Interviewer: The target is the protein component of ribonuclease P from Phytoplasma: MKKKFIIKKDIDISNILKLKKSIGNPFFVLYYSKNKNQTHFKFALSIGKKYGKAYERNLIKRRLRMIIHEFHILIDFKISFVLVIKPKAKNLTFQQIKEDFFILLKKSNLII

The starting binder is a nanobody: EVQLVESGGGLVQAGGSLRLSCVASGITIDRRYMAWYRQPPGNERDWVATIYRGKTASADSVKGRFTVSRDNAKNTLYLQMNSLEPEDTATYYCWDLKSNIWGQGTLVTVSS

The predicted pose of the binder on its target:
Amino acid sequence: MKKKFIIKKDIDISNILKLKKSIGNPFFVLYYSKNKNQTHFKFALSIGKKYGKAYERNLIKRRLRMIIHEFHILIDFKISFVLVIKPKAKNLTFQQIKEDFFILLKKSNLII
Amino acid sequence: EVQLVESGGGLVQAGGSLRLSCVASGITIDRRYMAWYRQPPGNERDWVATIYRGKTASADSVKGRFTVSRDNAKNTLYLQMNSLEPEDTATYYCWDLKSNIWGQGTLVTVSS
Repeated sequence: MKKKFIIKKDIDISNILKLKKSIGNPFFVLYYSKNKNQTHFKFALSIGKKYGKAYERNLIKRRLRMIIHEFHILIDFKISFVLVIKPKAKNLTFQQIKEDFFILLKKSNLII
Repeated sequence: EVQLVESGGGLVQAGGSLRLSCVASGITIDRRYMAWYRQPPGNERDWVATIYRGKTASADSVKGRFTVSRDNAKNTLYLQMNSLEPEDTATYYCWDLKSNIWGQGTLVTVSS
């Protein structure tokens, strides 16, 4: 399940970021685009070293993949998105991350 | 007023099966995004399974063992739990996304 939903090519990630269709808050920025030809949504997680140590970056990524899996049937299949993870997100609990991500999905109209 | 009332919890031996019910009032559950969550003793509430229109999804820990379904005529959401393990011991909650209403929960205890 997880691997087919992941944007693999750096050029595809860059193209989404260049569109500047985004919504953000102190913890995350959600960039997105639509592709009429895809059969399932795709995503990438972007995180800088300023966030923290490698194990900390891997932990937040794992938590977000679990959350995206929970909400996956809500997400419009034509959507590709990049979620940029800001340093302040390190202070959030798992439940707070889930709630904040859901709010971003609602505000971005990515929910079907 | 929207209400969700869970029932069907109880004590069951490992390897056994149990069906939880969530009766809704104040809404019609047809086609709605609804979910089951569980809260193990001393832990946070975890996602279990979701139904939206004709699609379902479940957490990896219960995949193949738990099935969410609904009966629109009875306005009831179900969770069929098979091959129960002691780790499934929790209070199970029904949730409706649109109203953001939770039920009061039903306790499931799985003994070894």

What is the site like?

Designer: With each chain numbered sequentially, not by an antibody scheme, it includes the target's helical residues His69 to Leu74, Lys98, Glu99, Phe102 and Lys106. Target loops add Met1, Lys2, Ile75 to Phe77, Ile111 and Ile112. All structures and binding effects discussed here are inferred by computation, not observed.

Interviewer: What does the first binder mutation, Tyr33 to Met in CDR1, do?

Designer: It scores below the start. Neither version can be placed reliably on the target, so contacts cannot explain the difference. The starting sequence remains the working design.

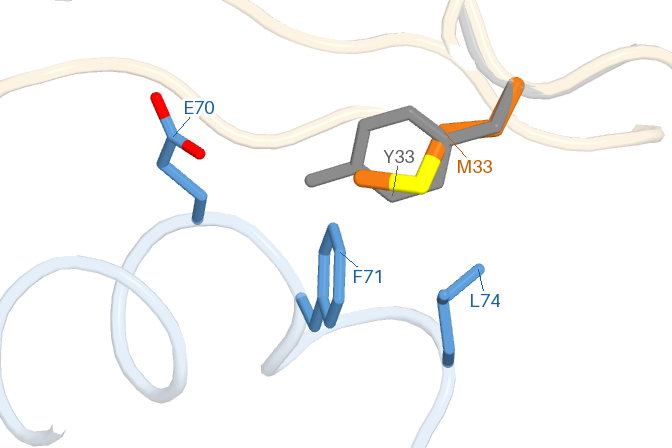
Tyr33 to Met, with the old side chain gray, the new one orange, and target Glu70, Phe71 and Leu74 blue. The close-ups each come from a single predicted structure, whose polar contacts are dashed; some don't hold up in repeat predictions, and the text doesn't count them.

Interviewer: What about Lys55 to Arg in CDR2, with Asn100 to Arg in CDR3?

Designer: The pair is predicted to bind better, and both enter the working design. The binder now has a credible position, in which Arg55 hydrogen-bonds to the backbone of target Ile73 and rests against that residue and Ile112. Arg100 only grazes target Glu99 and Ile103. Arginine's broad, flat tip suits both bonding and packing, but this round cannot divide the credit between the mutations.

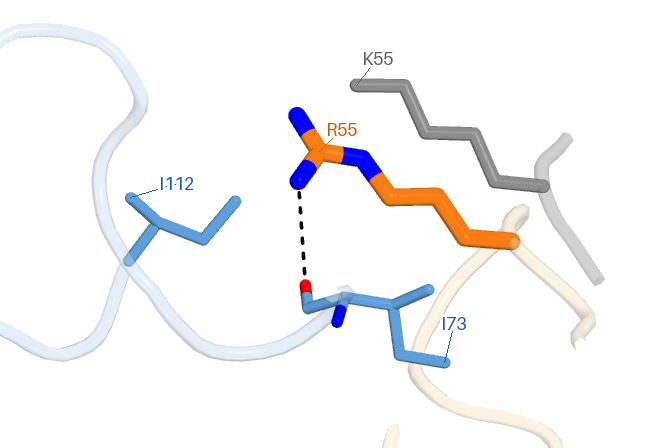
Lys55 to Arg, with target Ile73 and Ile112.

Interviewer: And Arg53 to Lys, in CDR2?

Designer: Predicted binding is about the same. Arginine just brushes target Ile112, while lysine hydrogen-bonds to its backbone. The added bond brings no evident benefit, and Arg53 stays.

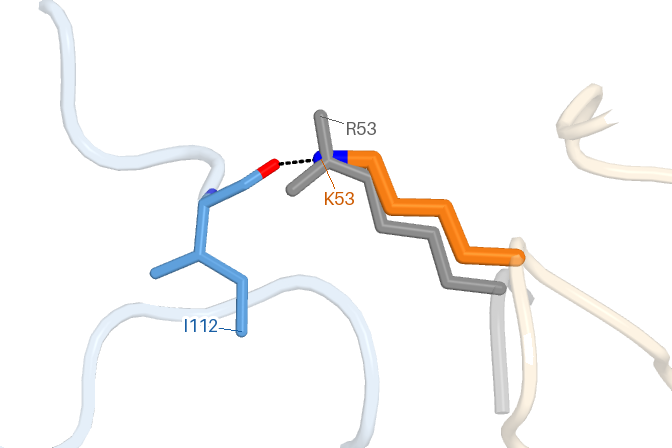
Arg53 to Lys, beside target Ile112.

Interviewer: How do Arg53 to Glu and Ser58 to Asn fare, both in CDR2?

Designer: They make a poorer predicted binder. Arg53 has only faint contact with target Ile112, as Ser58 does with target His69, yet the variant has no dependable placement. Reversing a charge near the target's C-terminus may be unfavorable, though either mutation could be responsible.

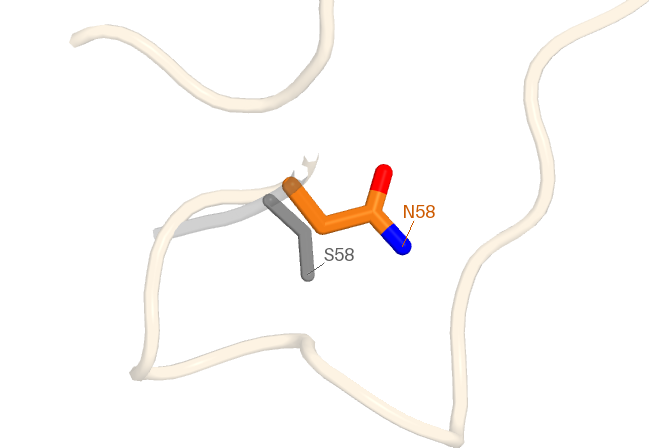
Ser58 to Asn, with no target residue near enough to draw.

Interviewer: What happens with Leu97 to Lys, in CDR3?

Designer: The modelled interaction gets much weaker. Leucine sits against target Phe71 and Phe102, and with lysine the binding arrangement becomes uncertain. The likely reason is the cost of burying a charge against those nonpolar rings.

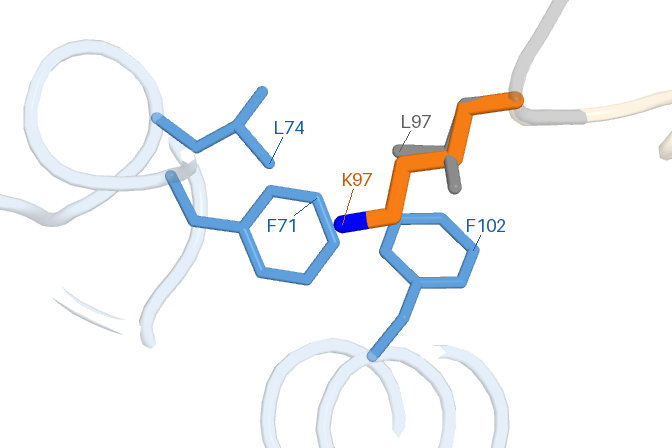
Leu97 to Lys, overlaid on the earlier pose with target Phe71, Leu74 and Phe102.

Interviewer: What of Tyr33 to Phe, together with Lys98 to Phe in the binder's CDR3?

Designer: This scores above the working design and replaces it. Phe33 gives up tyrosine's hydrogen bond to the backbone of target Glu70 but still lies against Phe71 and Leu74. The binder's Lys98 has no consistent partner, whereas Phe98 lightly meets target Lys106. Binder Trp95 also gains contact with target Phe71. A more hydrophobic face may suit this patch, but neither mutation is isolated.

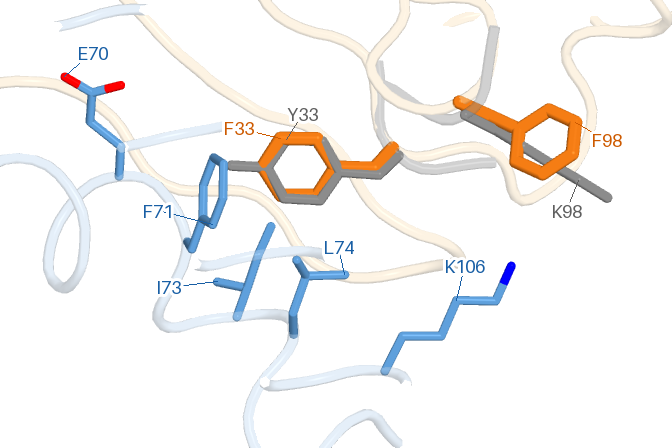
Tyr33 to Phe and Lys98 to Phe, with target Glu70, Phe71, Ile73, Leu74 and Lys106.

Interviewer: What does Arg53 to Lys do on this background?

Designer: It scores roughly level. Again a glancing contact with target Ile112 becomes a hydrogen bond to its backbone, and the working design keeps arginine.

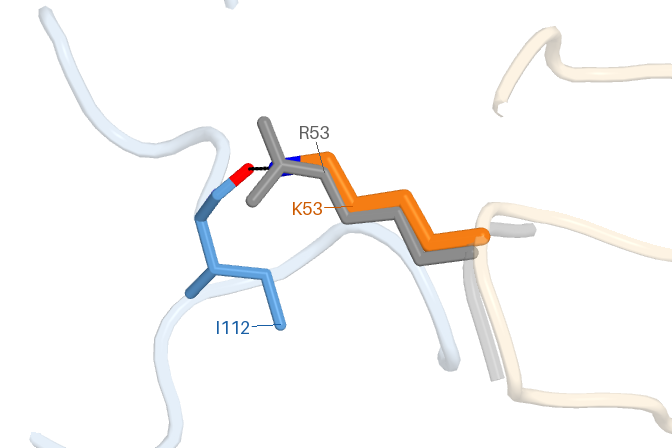
Arg53 to Lys, with target Ile112.

Interviewer: And Ile51 to Phe with Tyr52 to Arg, in CDR2?

Designer: That variant is predicted to bind far worse, and its position on the target is unresolved. Ile51 hardly reaches target Ile73, but Tyr52 covers Ile73 and Leu74 and hydrogen-bonds to the target backbone at Ile112. Trading that ring for a charge plausibly hurts, although added bulk at 51 could also disturb the loop.

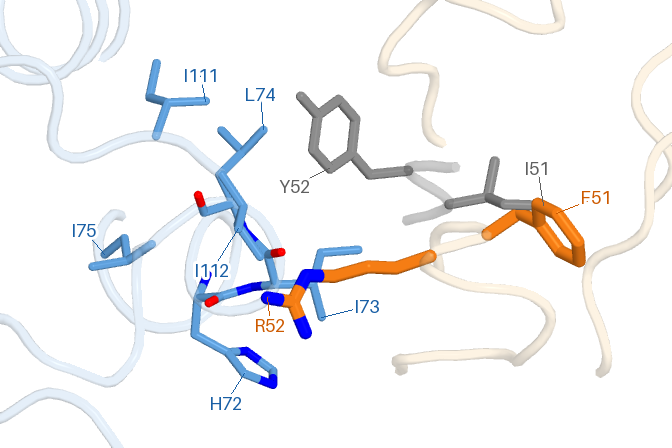
Ile51 to Phe and Tyr52 to Arg, overlaid on the earlier pose with target Ile73, Leu74, Ile111 and Ile112.

Interviewer: How does Arg100 to His compare?

Designer: It scores far below the working design. Arg100 by now lies against target Glu99, and the histidine variant cannot be placed with confidence. Histidine is shorter and mostly neutral, so it probably lacks the reach and charge that suit this acidic neighbor.

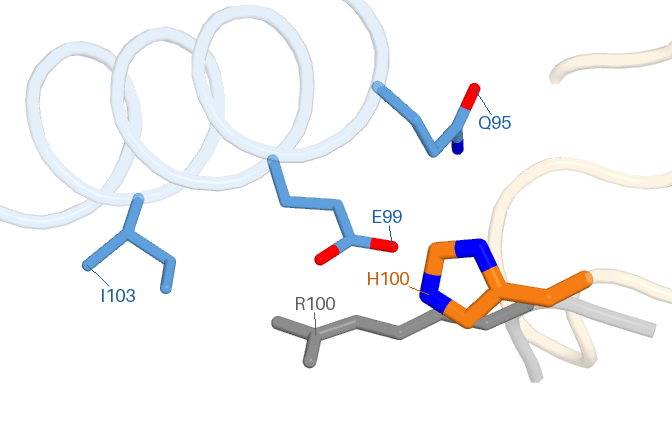
Arg100 to His, with target Gln95, Glu99 and Ile103.

Interviewer: What comes of Leu97 to Tyr?

Designer: The modelled interaction gets much stronger, and Tyr97 joins the working design. It keeps leucine's contacts with target Phe71 and Phe102 and adds a hydrogen bond to Glu70. Tyrosine seems to suit both parts of this spot, offering a ring to the aromatics and a hydroxyl to the acid.

Other binder residues adjust too. Phe33 now packs against target Phe102, Arg53 against Ile112, and Arg55 against Phe77, while Trp95 and Arg100 lose their packing with target Phe71 and Glu99, respectively.

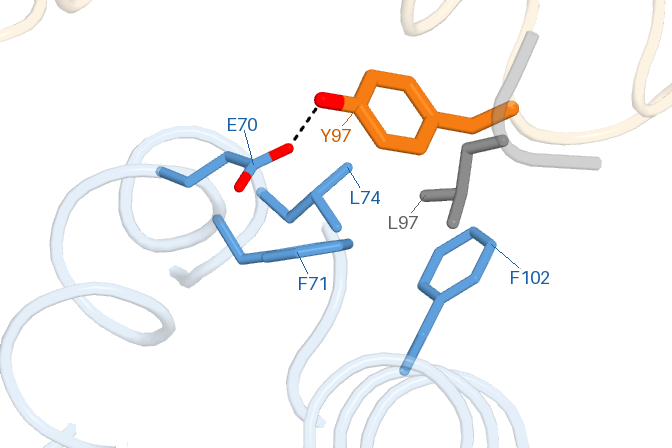
Leu97 to Tyr, with target Glu70, Phe71, Leu74 and Phe102.

Interviewer: What about Tyr52 to Phe and Thr56 to Asp, in CDR2?

Designer: Together they give a much poorer predicted binder. Phe52 still meets target Ile73, Leu74 and Ile112, but loses tyrosine's contact with Ile111 and its bond to the Ile112 backbone. The packing just gained by binder Arg53 and Arg55 also goes. Position 56 only skims target Ile73 either way. The missing hydroxyl may matter, as may the new charge near a nonpolar surface.

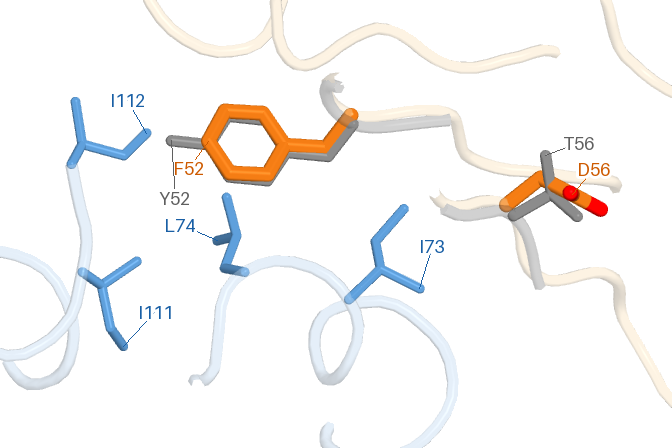
Tyr52 to Phe and Thr56 to Asp, with target Ile73, Leu74, Ile111 and Ile112.

Interviewer: And Arg53 to Lys combined with Arg55 to Met?

Designer: This is predicted to bind much worse, with no trustworthy pose. In the working design, Arg53 bonds to the backbone of target Ile112, while Arg55 bonds to the target backbone at Ile73 and Ile75 and leans on Ile73 and Phe77. Lysine alone at 53 makes little difference in earlier rounds, so suspicion falls on methionine, whose side chain cannot donate those bonds.

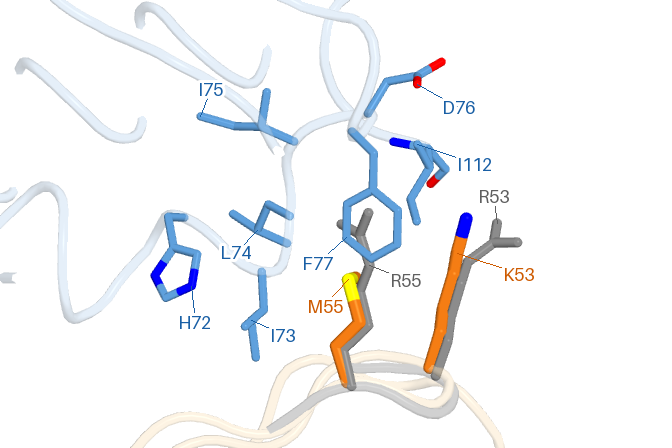
Arg53 to Lys and Arg55 to Met, overlaid on the earlier pose with target Ile73, Ile75, Phe77 and Ile112.

Interviewer: What follows from Phe33 to Tyr with Tyr97 to Leu?

Designer: Restoring these starting residues scores far below the working design. Tyr33 regains its bond to the backbone of target Glu70 but loses Ile73 and Phe102, and Leu97 cannot make tyrosine's bond to Glu70. Binder Thr50 loses its own bond to that residue's backbone, and Tyr52 and Arg53 lose some packing. New packing by binder Trp95 and Arg100 apparently does not compensate.

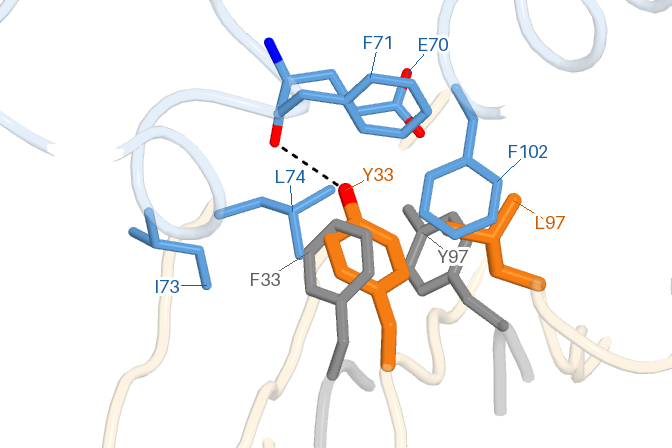
Phe33 to Tyr and Tyr97 to Leu, with target Glu70, Phe71, Ile73, Leu74 and Phe102.

Interviewer: How about Phe33 to Leu with Tyr52 to Phe?

Designer: The modelled interaction becomes far weaker. Leu33 reaches target Leu74 and Phe102 but no longer Phe71 or Ile73. Phe52 keeps its packing partners, yet loses the bond to target Ile112. Binder Thr50 trades its bond to target Glu70 for contact with Ile73. Both the smaller side chain and the absent hydroxyl could contribute.

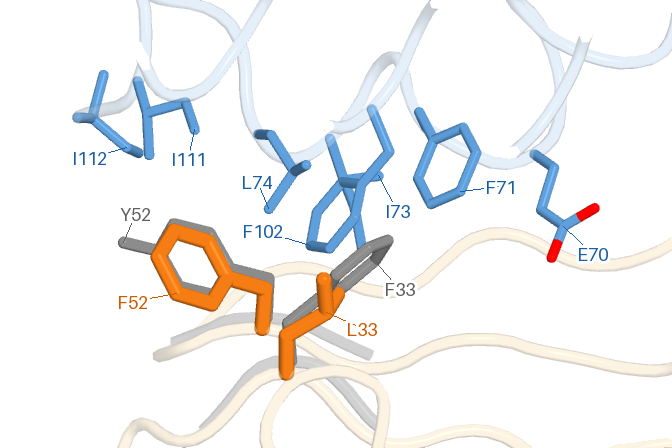
Phe33 to Leu and Tyr52 to Phe, with target Phe71, Ile73, Leu74, Phe102 and Ile112.

Interviewer: What does Arg55 to Tyr do?

Designer: It makes a far poorer predicted binder, with no well-defined placement. Arginine can donate hydrogen bonds to the target backbone at Ile73 and Ile75 together. Tyrosine offers a flat surface, but presumably cannot reproduce that bridge.

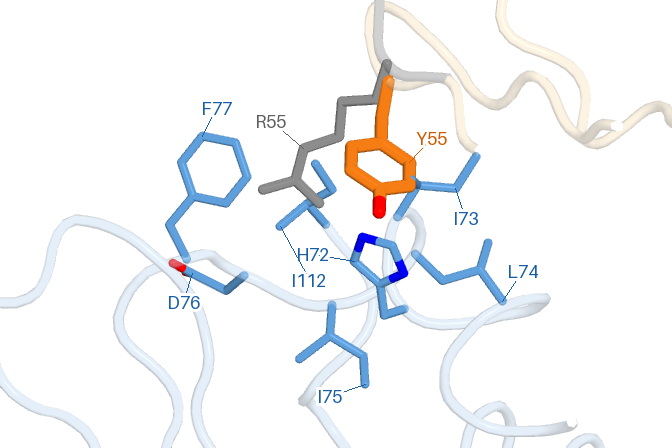
Arg55 to Tyr, overlaid on the earlier pose with target Ile73, Ile75, Phe77 and Ile112.

Interviewer: And Phe33 to Pro with Tyr97 to Phe?

Designer: The pair scores far below the working design. Pro33 retains only target Leu74. Phe97 lies against target Phe71, Leu74 and Phe102 but has no bond to Glu70. Binder Tyr37 and Thr50 lose hydrogen bonds, and target Ile73 meets binder Thr50 and Ala57 instead of Tyr52. Proline may leave the patch poorly filled or reshape CDR1, though its share of the loss is unknown.

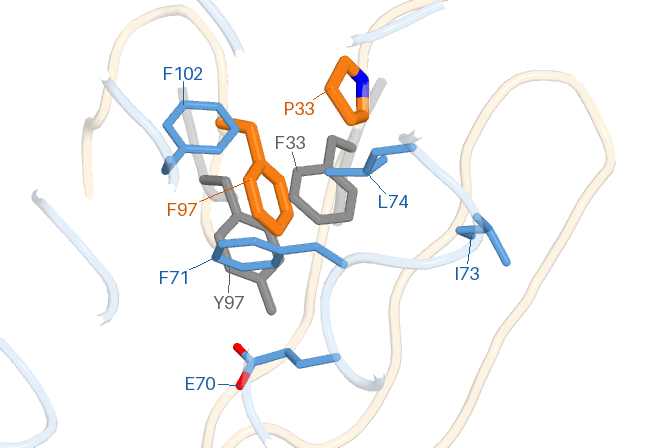
Phe33 to Pro and Tyr97 to Phe, with target Glu70, Phe71, Ile73, Leu74 and Phe102.

Interviewer: How does Arg53 to Lys fare with Tyr97 present?

Designer: Predicted binding is essentially unchanged. Both side chains bond to the backbone of target Ile112, and arginine's additional packing there seems to count for little. Arg53 is retained.

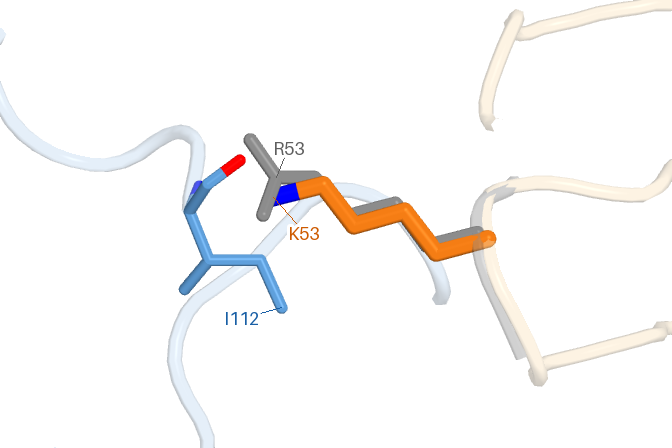
Arg53 to Lys, next to target Ile112.

Interviewer: What about Arg55 to His with Arg100 to Leu?

Designer: That combination is predicted to bind far worse. His55 still touches target Ile73, but the backbone bonds and the Phe77 contact disappear. Arg100 forms a salt bridge with target Glu99 in the working design, whereas Leu100 finds no lasting partner. Binder Arg53 also loses its packing. Binder Lys63 is no longer close to target Lys2, but any relief from repulsion appears outweighed.

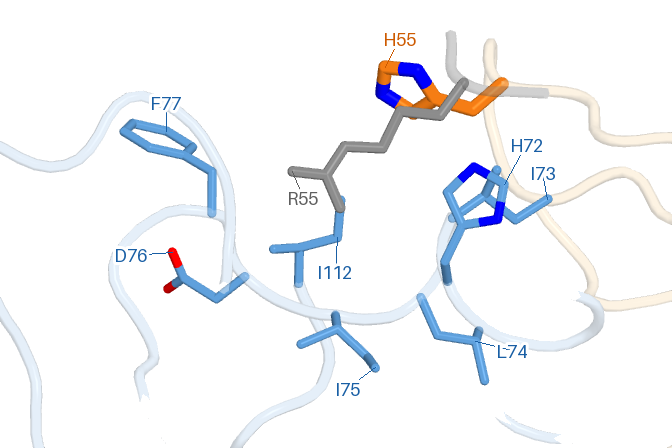
Arg55 to His, with target Ile73, Ile75, Phe77 and Ile112.

Interviewer: And Tyr97 to Phe by itself?

Designer: The modelled interaction gets much weaker. The ring still meets target Phe71 and Phe102, and now also the target's Lys98 and Glu99, but the hydrogen bond to Glu70 is gone. Binder Tyr52 and Arg53 stop packing against target Ile112, and Arg55 against Phe77. Since only a hydroxyl is removed, its bond may help position the whole binding face.

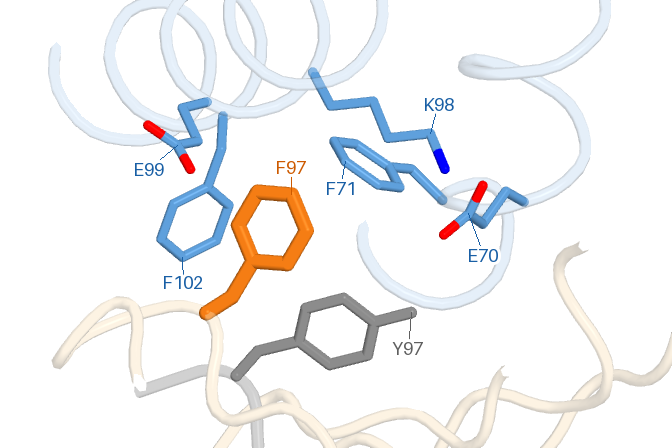
Tyr97 to Phe, with target Glu70, Phe71, Lys98, Glu99 and Phe102.

Interviewer: Which design comes out best overall?

Designer: The one carrying Tyr33 to Phe, Lys55 to Arg, Leu97 to Tyr, Lys98 to Phe and Asn100 to Arg. It has a confidently modelled interface and is predicted to bind far better than the start: EVQLVESGGGLVQAGGSLRLSCVASGITIDRRFMAWYRQPPGNERDWVATIYRGRTASADSVKGRFTVSRDNAKNTLYLQMNSLEPEDTATYYCWDYFSRIWGQGTLVTVSS

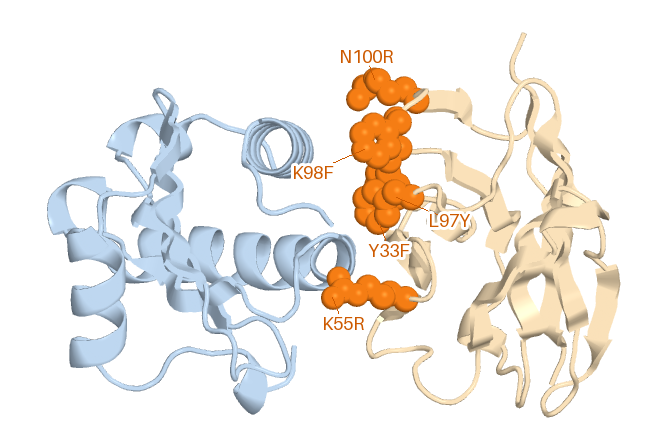
The whole final complex, with the target pale blue, the binder pale orange, and side chains that differ from the start as orange spheres.

Interviewer: So what does this target want from a binder?

Designer: The predictions favor aromatic side chains over the target's Phe71, Ile73, Leu74 and Phe102, with hydrogen bonds around them. The clearest case is tyrosine at binder position 97, whose hydroxyl reaches target Glu70. Phe33 and Tyr52 are favored too, though that evidence comes from paired mutations. The same caution applies to Phe98, which ends up against target Phe102 and Lys106.

At the edges, the predictions favor arginine at binder position 55 for the target backbone at Ile73 and Ile75, and at 100 for target Glu99. Position 53 accepts arginine or lysine. Binder Tyr37, Trp47 and Thr50 add support around target Glu70, but no round varies them.

The changes to avoid, by these predictions, are lysine at 97, removing the hydroxyl there or probably at 52, smaller nonaromatic residues at 33, and neutral replacements for the arginines at 55 and 100.